The target is a DUF2935 domain-containing protein from a Bacillota bacterium.

Target sequence: MKEHALFIQLGLPANRPDLRREAERFEEVFARLERVLNRVQRLRGRRLRQLKRALVAFIDYKERLLRLLVACRLPGNALFPLLIDHITREAKRFLHLLSRPEPESRLHALLQEHVFWLRVMKEHVEFVRHLLDPSERMLIRQAEEFIRTFSRLLETANELESMDSANPRSFNTVRRFTDEVIVHTRALRDFKAAAYELLLACQALSIIPSPLLADHIRREADKFLQELSLFVPTESGTK

Starting minibinder sequence: DDDDDDDDDDLEAAELALNIAAEASNDPSGKISHLTLIRAFHLYHYIFGFKDKSTQKKILEKLIELYEKRKEE

Folding the sequences together gives this model.
């Protein structure tokens, strides 16, 4: 959450220091919560309520920013509507995971993970494409190829999830699909890592507000790959 | 050979994430499932940030260890 607050802060226009200070306060709140939680073994009672309240407040702030952008009352820049909606969905997922019951089926949970994270992966490369300078023709082409691939993977994930909800499918089809997702997600993770290195070296023309954005989305891809290894008993190279 | 101070902090953070996930599962028997492990892995990343691949692997291995220990109990 604190890195999301930083990206909001970096993407806001200089003539809205009020909104920038709000983002800075959220960054400080989540950084403090992280430090406190690193020293405890349980999260309950007052601290759980404090975390939940901070998440709700941050979600409300993000939705307010989205309303301002959609109503043309905030100029666009590196902070744009789909980015705000993306990080809002992640915050809502975090809030959900704190208290909501688990799905009853491993297969259904796996398909829900595919739907959520394939959308996240697709949107990451949409953001990179959007923030690259138009002169970066070859990097833009590579990003567009990933967008097409992950759009197709997401469509299939949604279809498989729908079939499982109404009429459960065999694990073999989902296993083959998961293997395909792993292959493409590794390639995308490597593209994100390459983008990060280009940005660190000042070798990519872009309006990306920080190399940390590329590193953040690379780390999310690595997490998705490691999560998939828990559902598939084969070695994925992440043991 | 895991004598790094960061490793100790990561182990405590992994235990916190598993305890949160176990409480959220709302299982009256107190049993934890494979899905609880996955939820704990998500919660670690949302609370403490998405770490480098090597740290993520260490956290996942610790979560599996804690899960297996509790599953046997």
């Amino acid at each position: 959450m604190k890195e999301h607050a930083l990206f909001i802060q970096l993407g806001l226009p200089a003539n809205r220091p009020d909104l920038r200070r709000e983002a800075e306060r959220f960054e400080e709140v989540f950084a403090r919560l992280e430090r406190v939680l690193n020293r405890v073994q349980r999260l309950r009672g007052r601290r759980l309520r404090q975390l939940k309240r901070a998440l709700v407040a941050f979600i409300d702030y993000k939705e307010r920013l989205l309303r301002l952008l959609v109503a043309c009352r905030l100029p666009g820049n590196a902070l744009f509507p789909l980015l705000i909606d993306h990080i809002t969905r992640e915050a809502k997922r975090f809030l959900h995971l704190l208290s909501r019951p688990e799905p009853e089926s491993r297969l259904h949970a796996l398909l829900q993970e595919h739907v959520f994270w394939l959308r996240v992966m697709k949107e990451h490369v949409e953001f990179v494409r959007h923030l690259l300078d138009p002169s970066e023709r070859m990097l833009i082409r590579q990003a567009e190829e990933f967008i097409r691939t992950f759009s197709r993977l997401l469509e299939t994930a949604n279809e498989l999830e729908s079939m499982d909800s109404a009429n459960p499918r065999s694990f073999n089809t989902v296993r083959r699909f998961t293997d395909e997702v792993i292959v493409h997600t590794r390639a995308l993770r490597d593209f994100k890592a390459a983008a990060y290195e280009l940005l660190l070296a000042c070798q990519a023309l872009s309006i990306i507000p920080s190399p940390l954005l590329a590193d953040h989305i690379r780390r999310e891809a690595d997490k998705f790959l490691q999560e998939l290894s828990l559902f598939v008993p084969t070695e994925s190279g992440t043991k | 050979d895991d004598d790094d101070d960061d490793d100790d902090d990561d182990l405590e953070a992994a235990e916190l994430a598993l305890n949160i996930a176990a409480e959220a599962s709302n299982d009256p028997s107190g049993k934890i499932s494979h899905l609880t492990l996955i939820r704990a892995f998500h919660l670690y990343h949302y609370i403490f940030g998405f770490k480098d691949k090597s740290t993520q692997k260490k956290i996942l291995e610790k979560l599996i260890e804690l899960y297996e220990k509790r599953k046997e109990e």

All structures here are computed, and every outcome is a prediction from the modelled interface, not a measurement.

Q: Binder Ser25 grazes target Glu102. Does the S25A mutant show enhanced affinity over the starting design, our incumbent?

A: No, predicted affinity is greatly diminished. No reliable binding pose emerges, and serine's faint contact does not explain why.

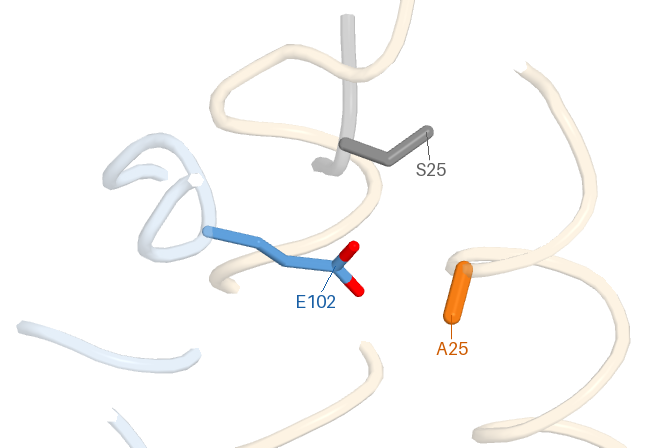
S25A overlaid on the incumbent's pose near target Glu102, with the old side chain gray, the new one orange and the target blue. Each close-up shows one of several predicted models, with close polar atoms joined by dashes; the discussion ignores those that don't recur across predictions.

Q: Binder Ala24 touches target Ser99, while binder Lys53 meets target Asp222 and Gln226. Would the A24L/K53A mutant outcompete the incumbent?

A: Plausibly not; they look evenly matched in prediction, so the incumbent stays. Leucine shifts to target Leu98. Alanine keeps the contact with Asp222 and a backbone hydrogen bond to Gln226, suggesting that lysine's charge is dispensable.

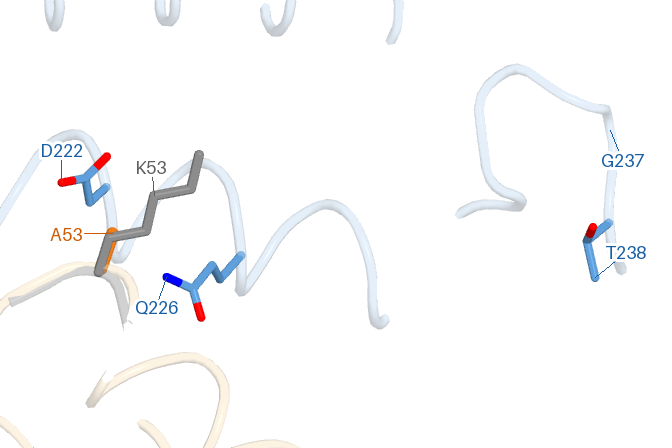
K53A beside target Asp222 and Gln226.

Q: Binder Ile20 rests on target Leu43, and binder Tyr46 on target Arg93, Phe94 and Leu97. Would dropping I20V/Y46F from the panel mean missing a better binder?

A: No, drop it; predicted binding declines steeply. The mutant cannot be placed with confidence, and neither substitution is tested alone.

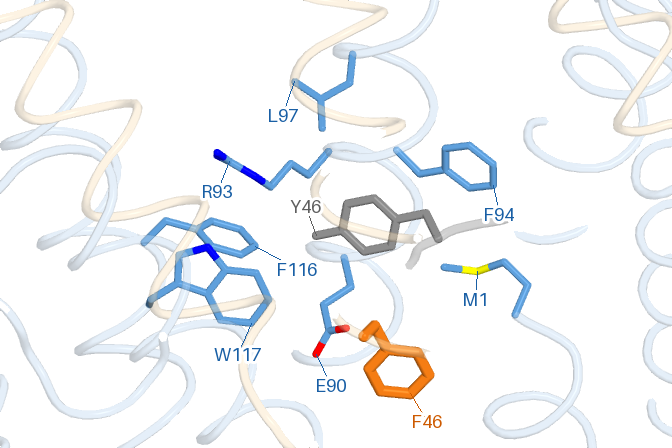
Y46F overlaid on the incumbent's pose, near target Arg93, Phe94 and Leu97.

Q: Binder Thr36 hydrogen-bonds to target Glu102 through both backbone and side chain. What happens to binding with T36Y?

A: Predicted binding deteriorates. Tyrosine only brushes target Pro101, and the bonds to Glu102 vanish. A small hydroxyl-bearing residue probably suits this target loop better.

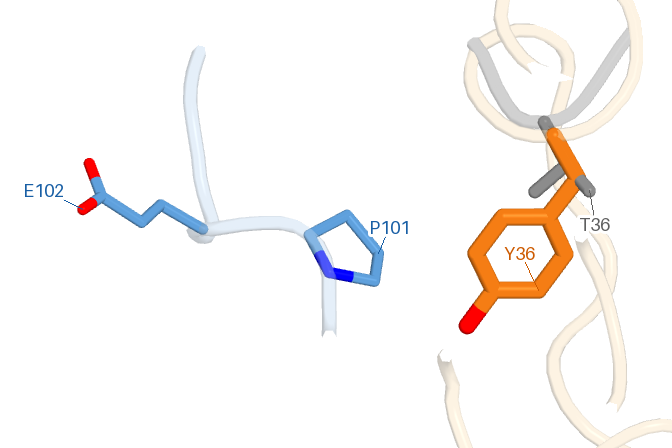
T36Y beside target Pro101 and Glu102.

Q: Say we engineer K53R, where the binder's lysine meets target Asp222 and Gln226. Gain, loss, or no real change?

A: No real change is predicted, and lysine stays. Arginine keeps those contacts but approaches the like-charged target Arg189, apparently adding nothing useful.

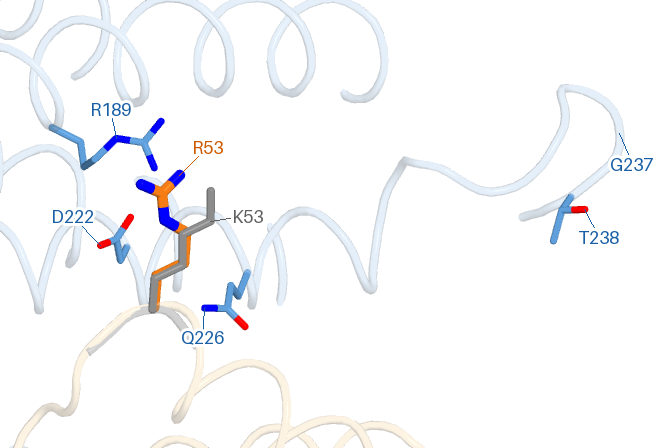
K53R among target Arg189, Asp222 and Gln226.

Q: Binder Glu12 skims target Asn38 and Val40, binder Ser25 grazes target Glu102, and binder Leu60 leans on target Leu230. Does E12R/S25A/L60N enhance affinity?

A: No, predicted affinity falls sharply, with no dependable pose. S25A does this alone, so it may mask whatever the other substitutions do.

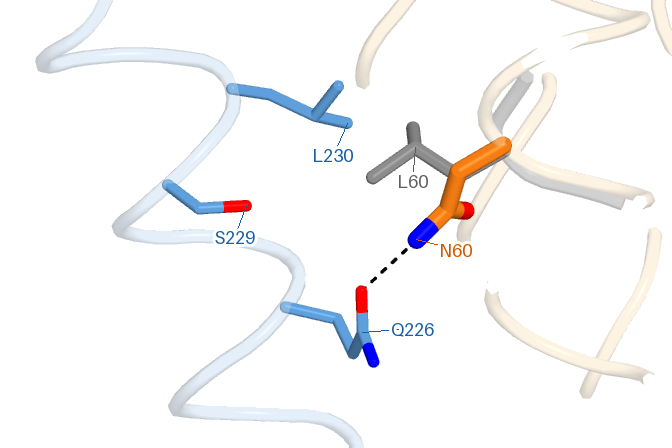
L60N near target Gln226, Ser229 and Leu230.

Q: Binder Leu43 nestles against target Phe94, Leu97 and Leu98. Would the L43V mutant outcompete the incumbent?

A: No, it is predicted to lose. Valine scarcely reaches Phe94 and Leu97 and misses Leu98, so it is probably too short for this hydrophobic patch.

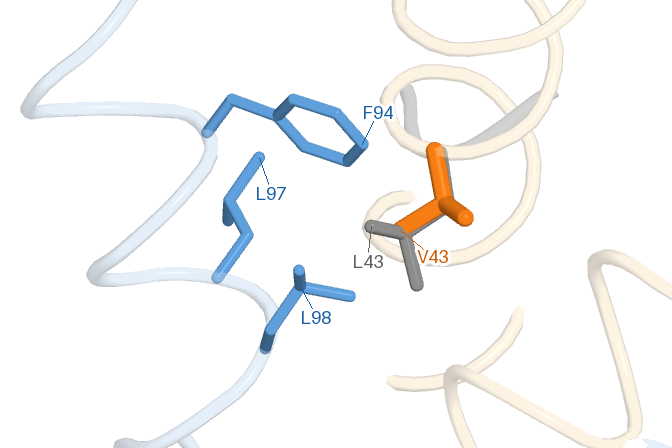
L43V facing target Phe94, Leu97 and Leu98.

Q: Binder Phe48 lies against target Glu34, Leu37 and Asn38. Would leaving out F48M cost us a better binder?

A: No, leave it out; predicted binding is far weaker. No trustworthy pose results. Perhaps flexible methionine cannot replace a broad, rigid ring against this target helix.

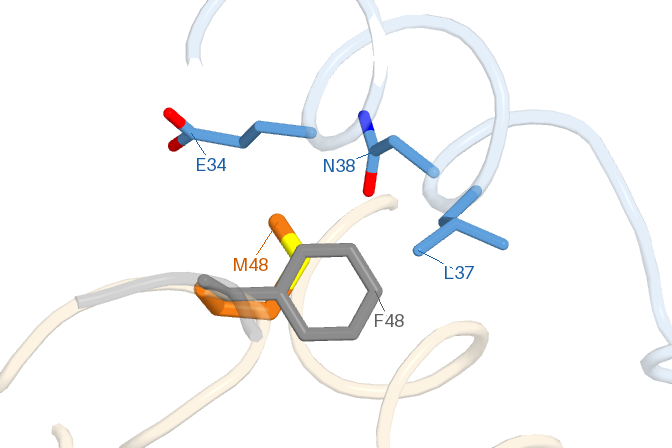
F48M beside target Glu34, Leu37 and Asn38.

Q: Binder Thr36 bonds to target Glu102, binder Leu60 touches target Leu230, and binder Glu61 has no lasting partner. What happens with T36E/L60N/E61K?

A: Binding is expected to deteriorate. The new asparagine hydrogen-bonds to target Gln226, while the new glutamate and lysine make no stable contact. Losing the Glu102 bonds may contribute, as with T36Y, but the effects cannot be separated.

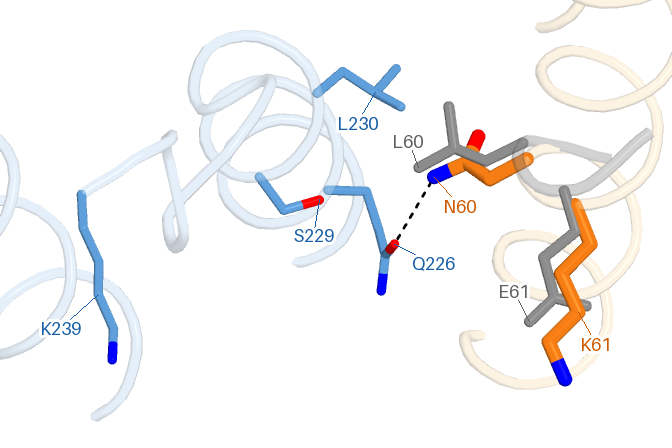
L60N and E61K with target Gln226, Leu230 and Lys239.

Q: Binder His42 touches target Leu97 and hydrogen-bonds to target Glu113, Lys223 and Glu227. Say we introduce H42N. Gain, loss, or no real change?

A: A predicted gain, making this mutant the incumbent. Asparagine keeps the Leu97 contact and the Lys223 bond, and binder Tyr46 now reaches target Glu90. A compact amide may fit this charged site more comfortably, even with fewer hydrogen bonds.

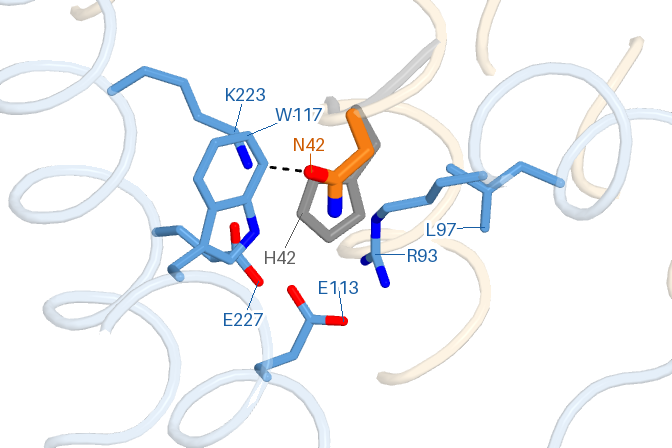
H42N among target Leu97, Glu113, Lys223 and Glu227.

Q: Binder Ala24 touches target Ser99; binder Gln56 lies on target Asp222 and bonds to the backbone of target Arg219 and Lys223. Does A24G/Q56M enhance affinity?

A: No, computed affinity is much diminished. Glycine merely brushes target Arg100, and methionine contacts target Asp222, Lys223 and Gln226 without hydrogen bonds. The missing amide, a helix loosened by glycine, or both could be responsible.

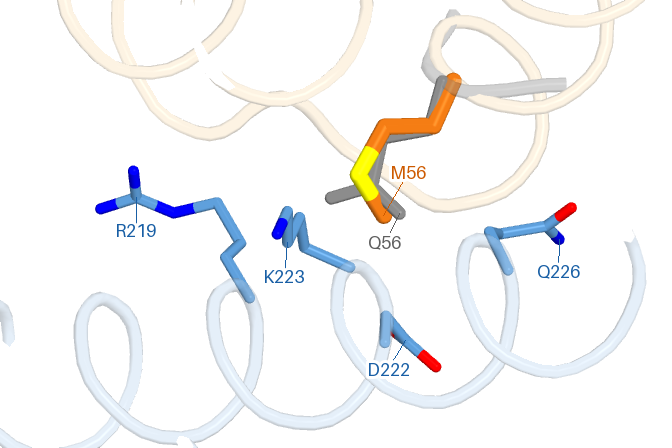
Q56M among target Arg219, Asp222, Lys223 and Gln226.

Q: Binder Ile20 meets target Leu43, and binder Tyr46 meets target Met1, Glu90, Arg93, Phe94 and Leu97. Would I20V/Y46W outcompete the incumbent?

A: Yes, it is predicted to, and both substitutions carry forward. Valine keeps isoleucine's contact, while tryptophan trades Leu97 for target Phe116 and Trp117. Since I20V also appears in the poor Y46F mutant, the larger ring is the likelier cause, though that earlier mutant lacks H42N.

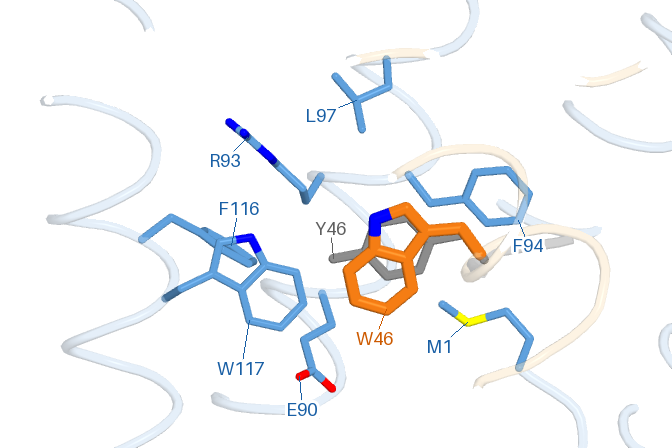
Y46W among target Arg93, Phe94, Phe116 and Trp117.

Q: Binder Glu23 forms salt bridges with target Arg42 and Arg44. Binder Arg39 bonds to the target backbone at Leu97, Arg100 and Pro101, as binder Gln56 does at Arg219 and Lys223. Would dropping E23L/R39E/Q56I mean missing a better binder?

A: No, drop it; predicted binding declines severely, leaving the pose uncertain. Removing so much polar pairing at once is a plausible cause, but no single substitution can be blamed.

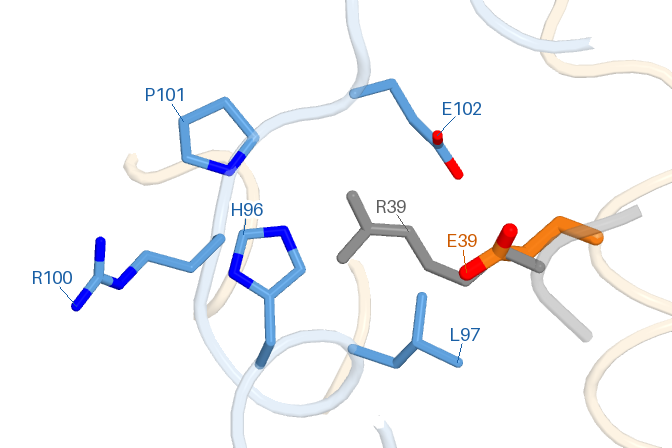
R39E overlaid on the incumbent's pose, near target Leu97, Arg100, Pro101 and Glu102.

Q: Binder Asn19 hydrogen-bonds to the backbone of target Gln41 and rests on target Arg42. What happens when the binder carries N19D?

A: Modelled binding deteriorates greatly. Aspartate hardly engages either residue, and binder Glu23 loses its salt bridges. The site probably needs the amide's hydrogen-bond donor, which aspartate lacks.

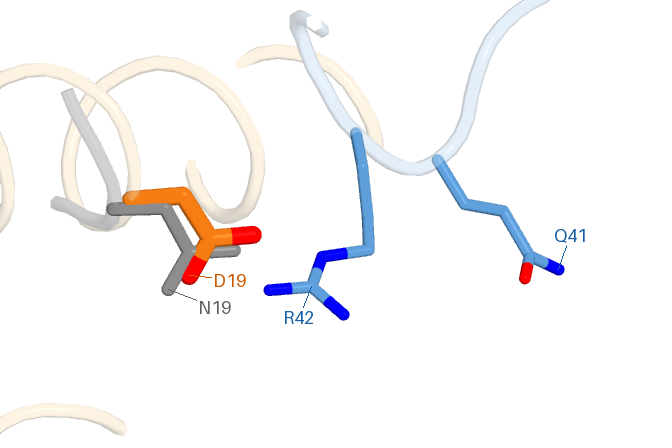
N19D beside target Gln41 and Arg42.

Q: On the binder's middle helix, Asn42 bonds to target Lys223 and Glu227, Leu43 meets target Phe94, Leu97 and Leu98, and Trp46 sits among target residues including Arg93, Phe94 and Trp117. Say we engineer N42Y/L43A/W46R. Gain, loss, or no real change?

A: A large predicted loss, with no credible pose. Tyrosine may crowd its site, alanine is shorter even than valine, and arginine would bring positive charge near target Arg93. Any of these could contribute.

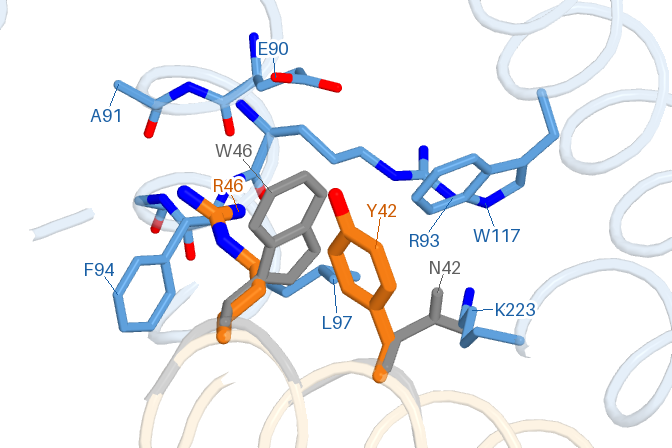
W46R and N42Y overlaid on the incumbent's pose, near target Arg93, Phe94, Trp117 and Lys223.

Q: Binder Glu12 skims target Asn38, Arg39 and Val40; binder Ala24 now touches target Leu98; binder His34 meets target Arg106 and bonds to the backbone of target Leu230. Does E12R/A24V/H34F enhance affinity?

A: Yes, predicted affinity is enhanced, and this mutant becomes the incumbent. The new arginine bonds to the backbone of target Asn38 and lies along target Arg39 and Val40. Valine spans target Leu98, Ser99 and Arg100, and phenylalanine covers target Arg106, Leu230 and Phe231. Fuller packing may explain the gain, though no substitution earns sole credit.

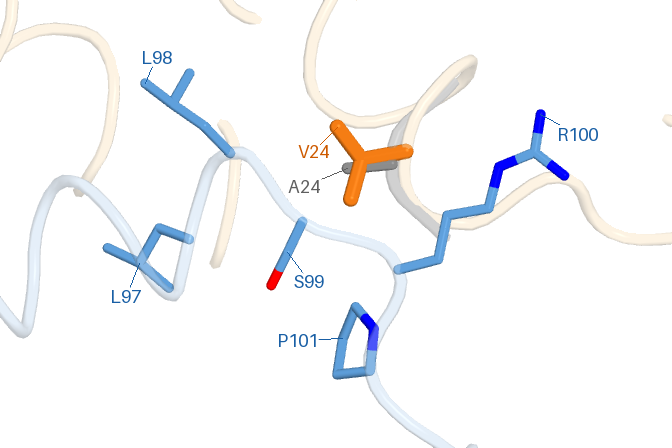
A24V against target Leu98, Ser99 and Arg100.

Q: Binder Ile38 contacts target Glu227, Leu230 and Phe231; binder Arg39 engages target Leu97 and Pro101; binder Ile64 touches target Leu230. Would I38L/R39A/I64M outcompete the incumbent?

A: Plausibly not; they are predicted to be evenly matched, and the incumbent stays. Leucine swaps Leu230 for target Glu113, methionine keeps Leu230, and alanine has no consistent partner. The binder's arginine seems dispensable here, unless the other substitutions compensate.

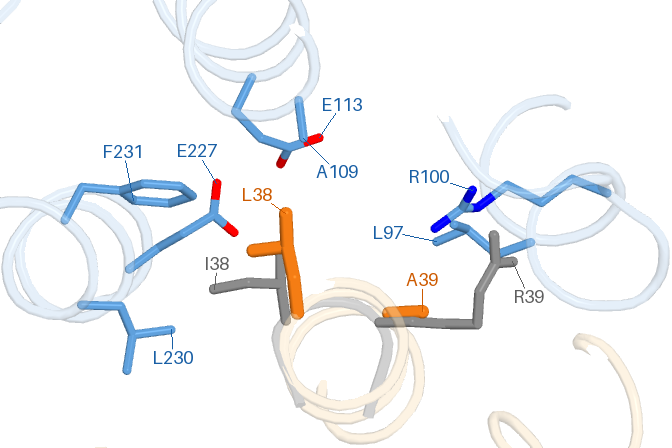
I38L and R39A with target Leu97, Glu113, Glu227 and Phe231.

Q: Binder Phe34 covers target Arg106, Leu230 and Phe231; binder Leu35 touches target Glu104; binder Gln56 bonds to target Arg219, Lys223 and Gln226. Would dropping F34Y/L35S/Q56N mean missing a better binder?

A: No, it is predicted to bind about the same. Tyrosine bonds to Arg106 and the Leu230 backbone, serine makes only glancing contact, and the new asparagine rests on Gln226 without hydrogen bonds. New bonds from binder Asn42 to target Glu113 and Trp117 may help offset the losses.

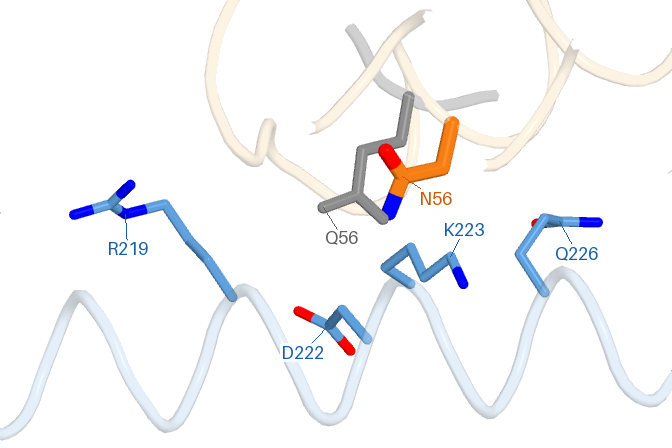
Q56N near target Arg219, Asp222, Lys223 and Gln226.

The best design carries E12R, I20V, A24V, H34F, H42N and Y46W. It is predicted to bind far better than the start, with a confidently modelled interface.

Final minibinder sequence: DDDDDDDDDDLRAAELALNVAAEVSNDPSGKISFLTLIRAFNLYHWIFGFKDKSTQKKILEKLIELYEKRKEE

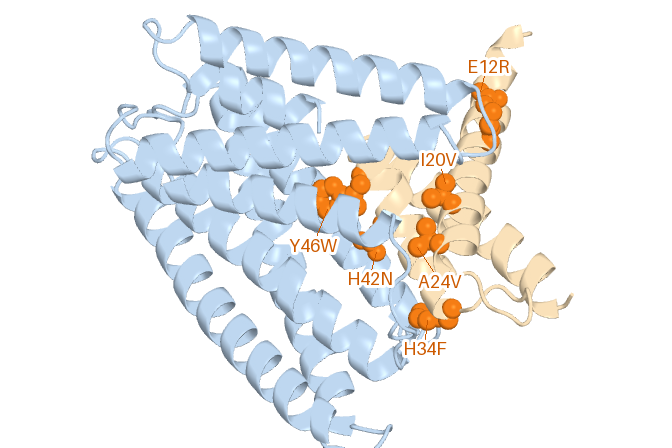
The final complex, with the target pale blue, the binder pale orange and the substituted side chains as orange spheres.

The predictions favor a binder whose middle helix covers the target's hydrophobic patches: tryptophan at 46 against target Phe94, Phe116 and Trp117, leucine at 43 reaching target Leu98, and phenylalanine at 48 on target Leu37. An aromatic ring at 34 and a branched hydrophobic residue at 38 suit the surface around target Leu230 and Phe231.

They also favor neutral amides at binder positions 19, 42 and 56, facing target Gln41, Lys223 and Gln226 respectively, and serine over alanine at 25. Binder Arg12, Glu23 and Val24 look useful, though none is tested alone, while positions 35, 53 and 64 appear tolerant. The modelled losses argue against shortening binder Leu43, removing the ring at 48, putting aspartate at 19 or tyrosine at 36 and, less certainly, making position 56 hydrophobic.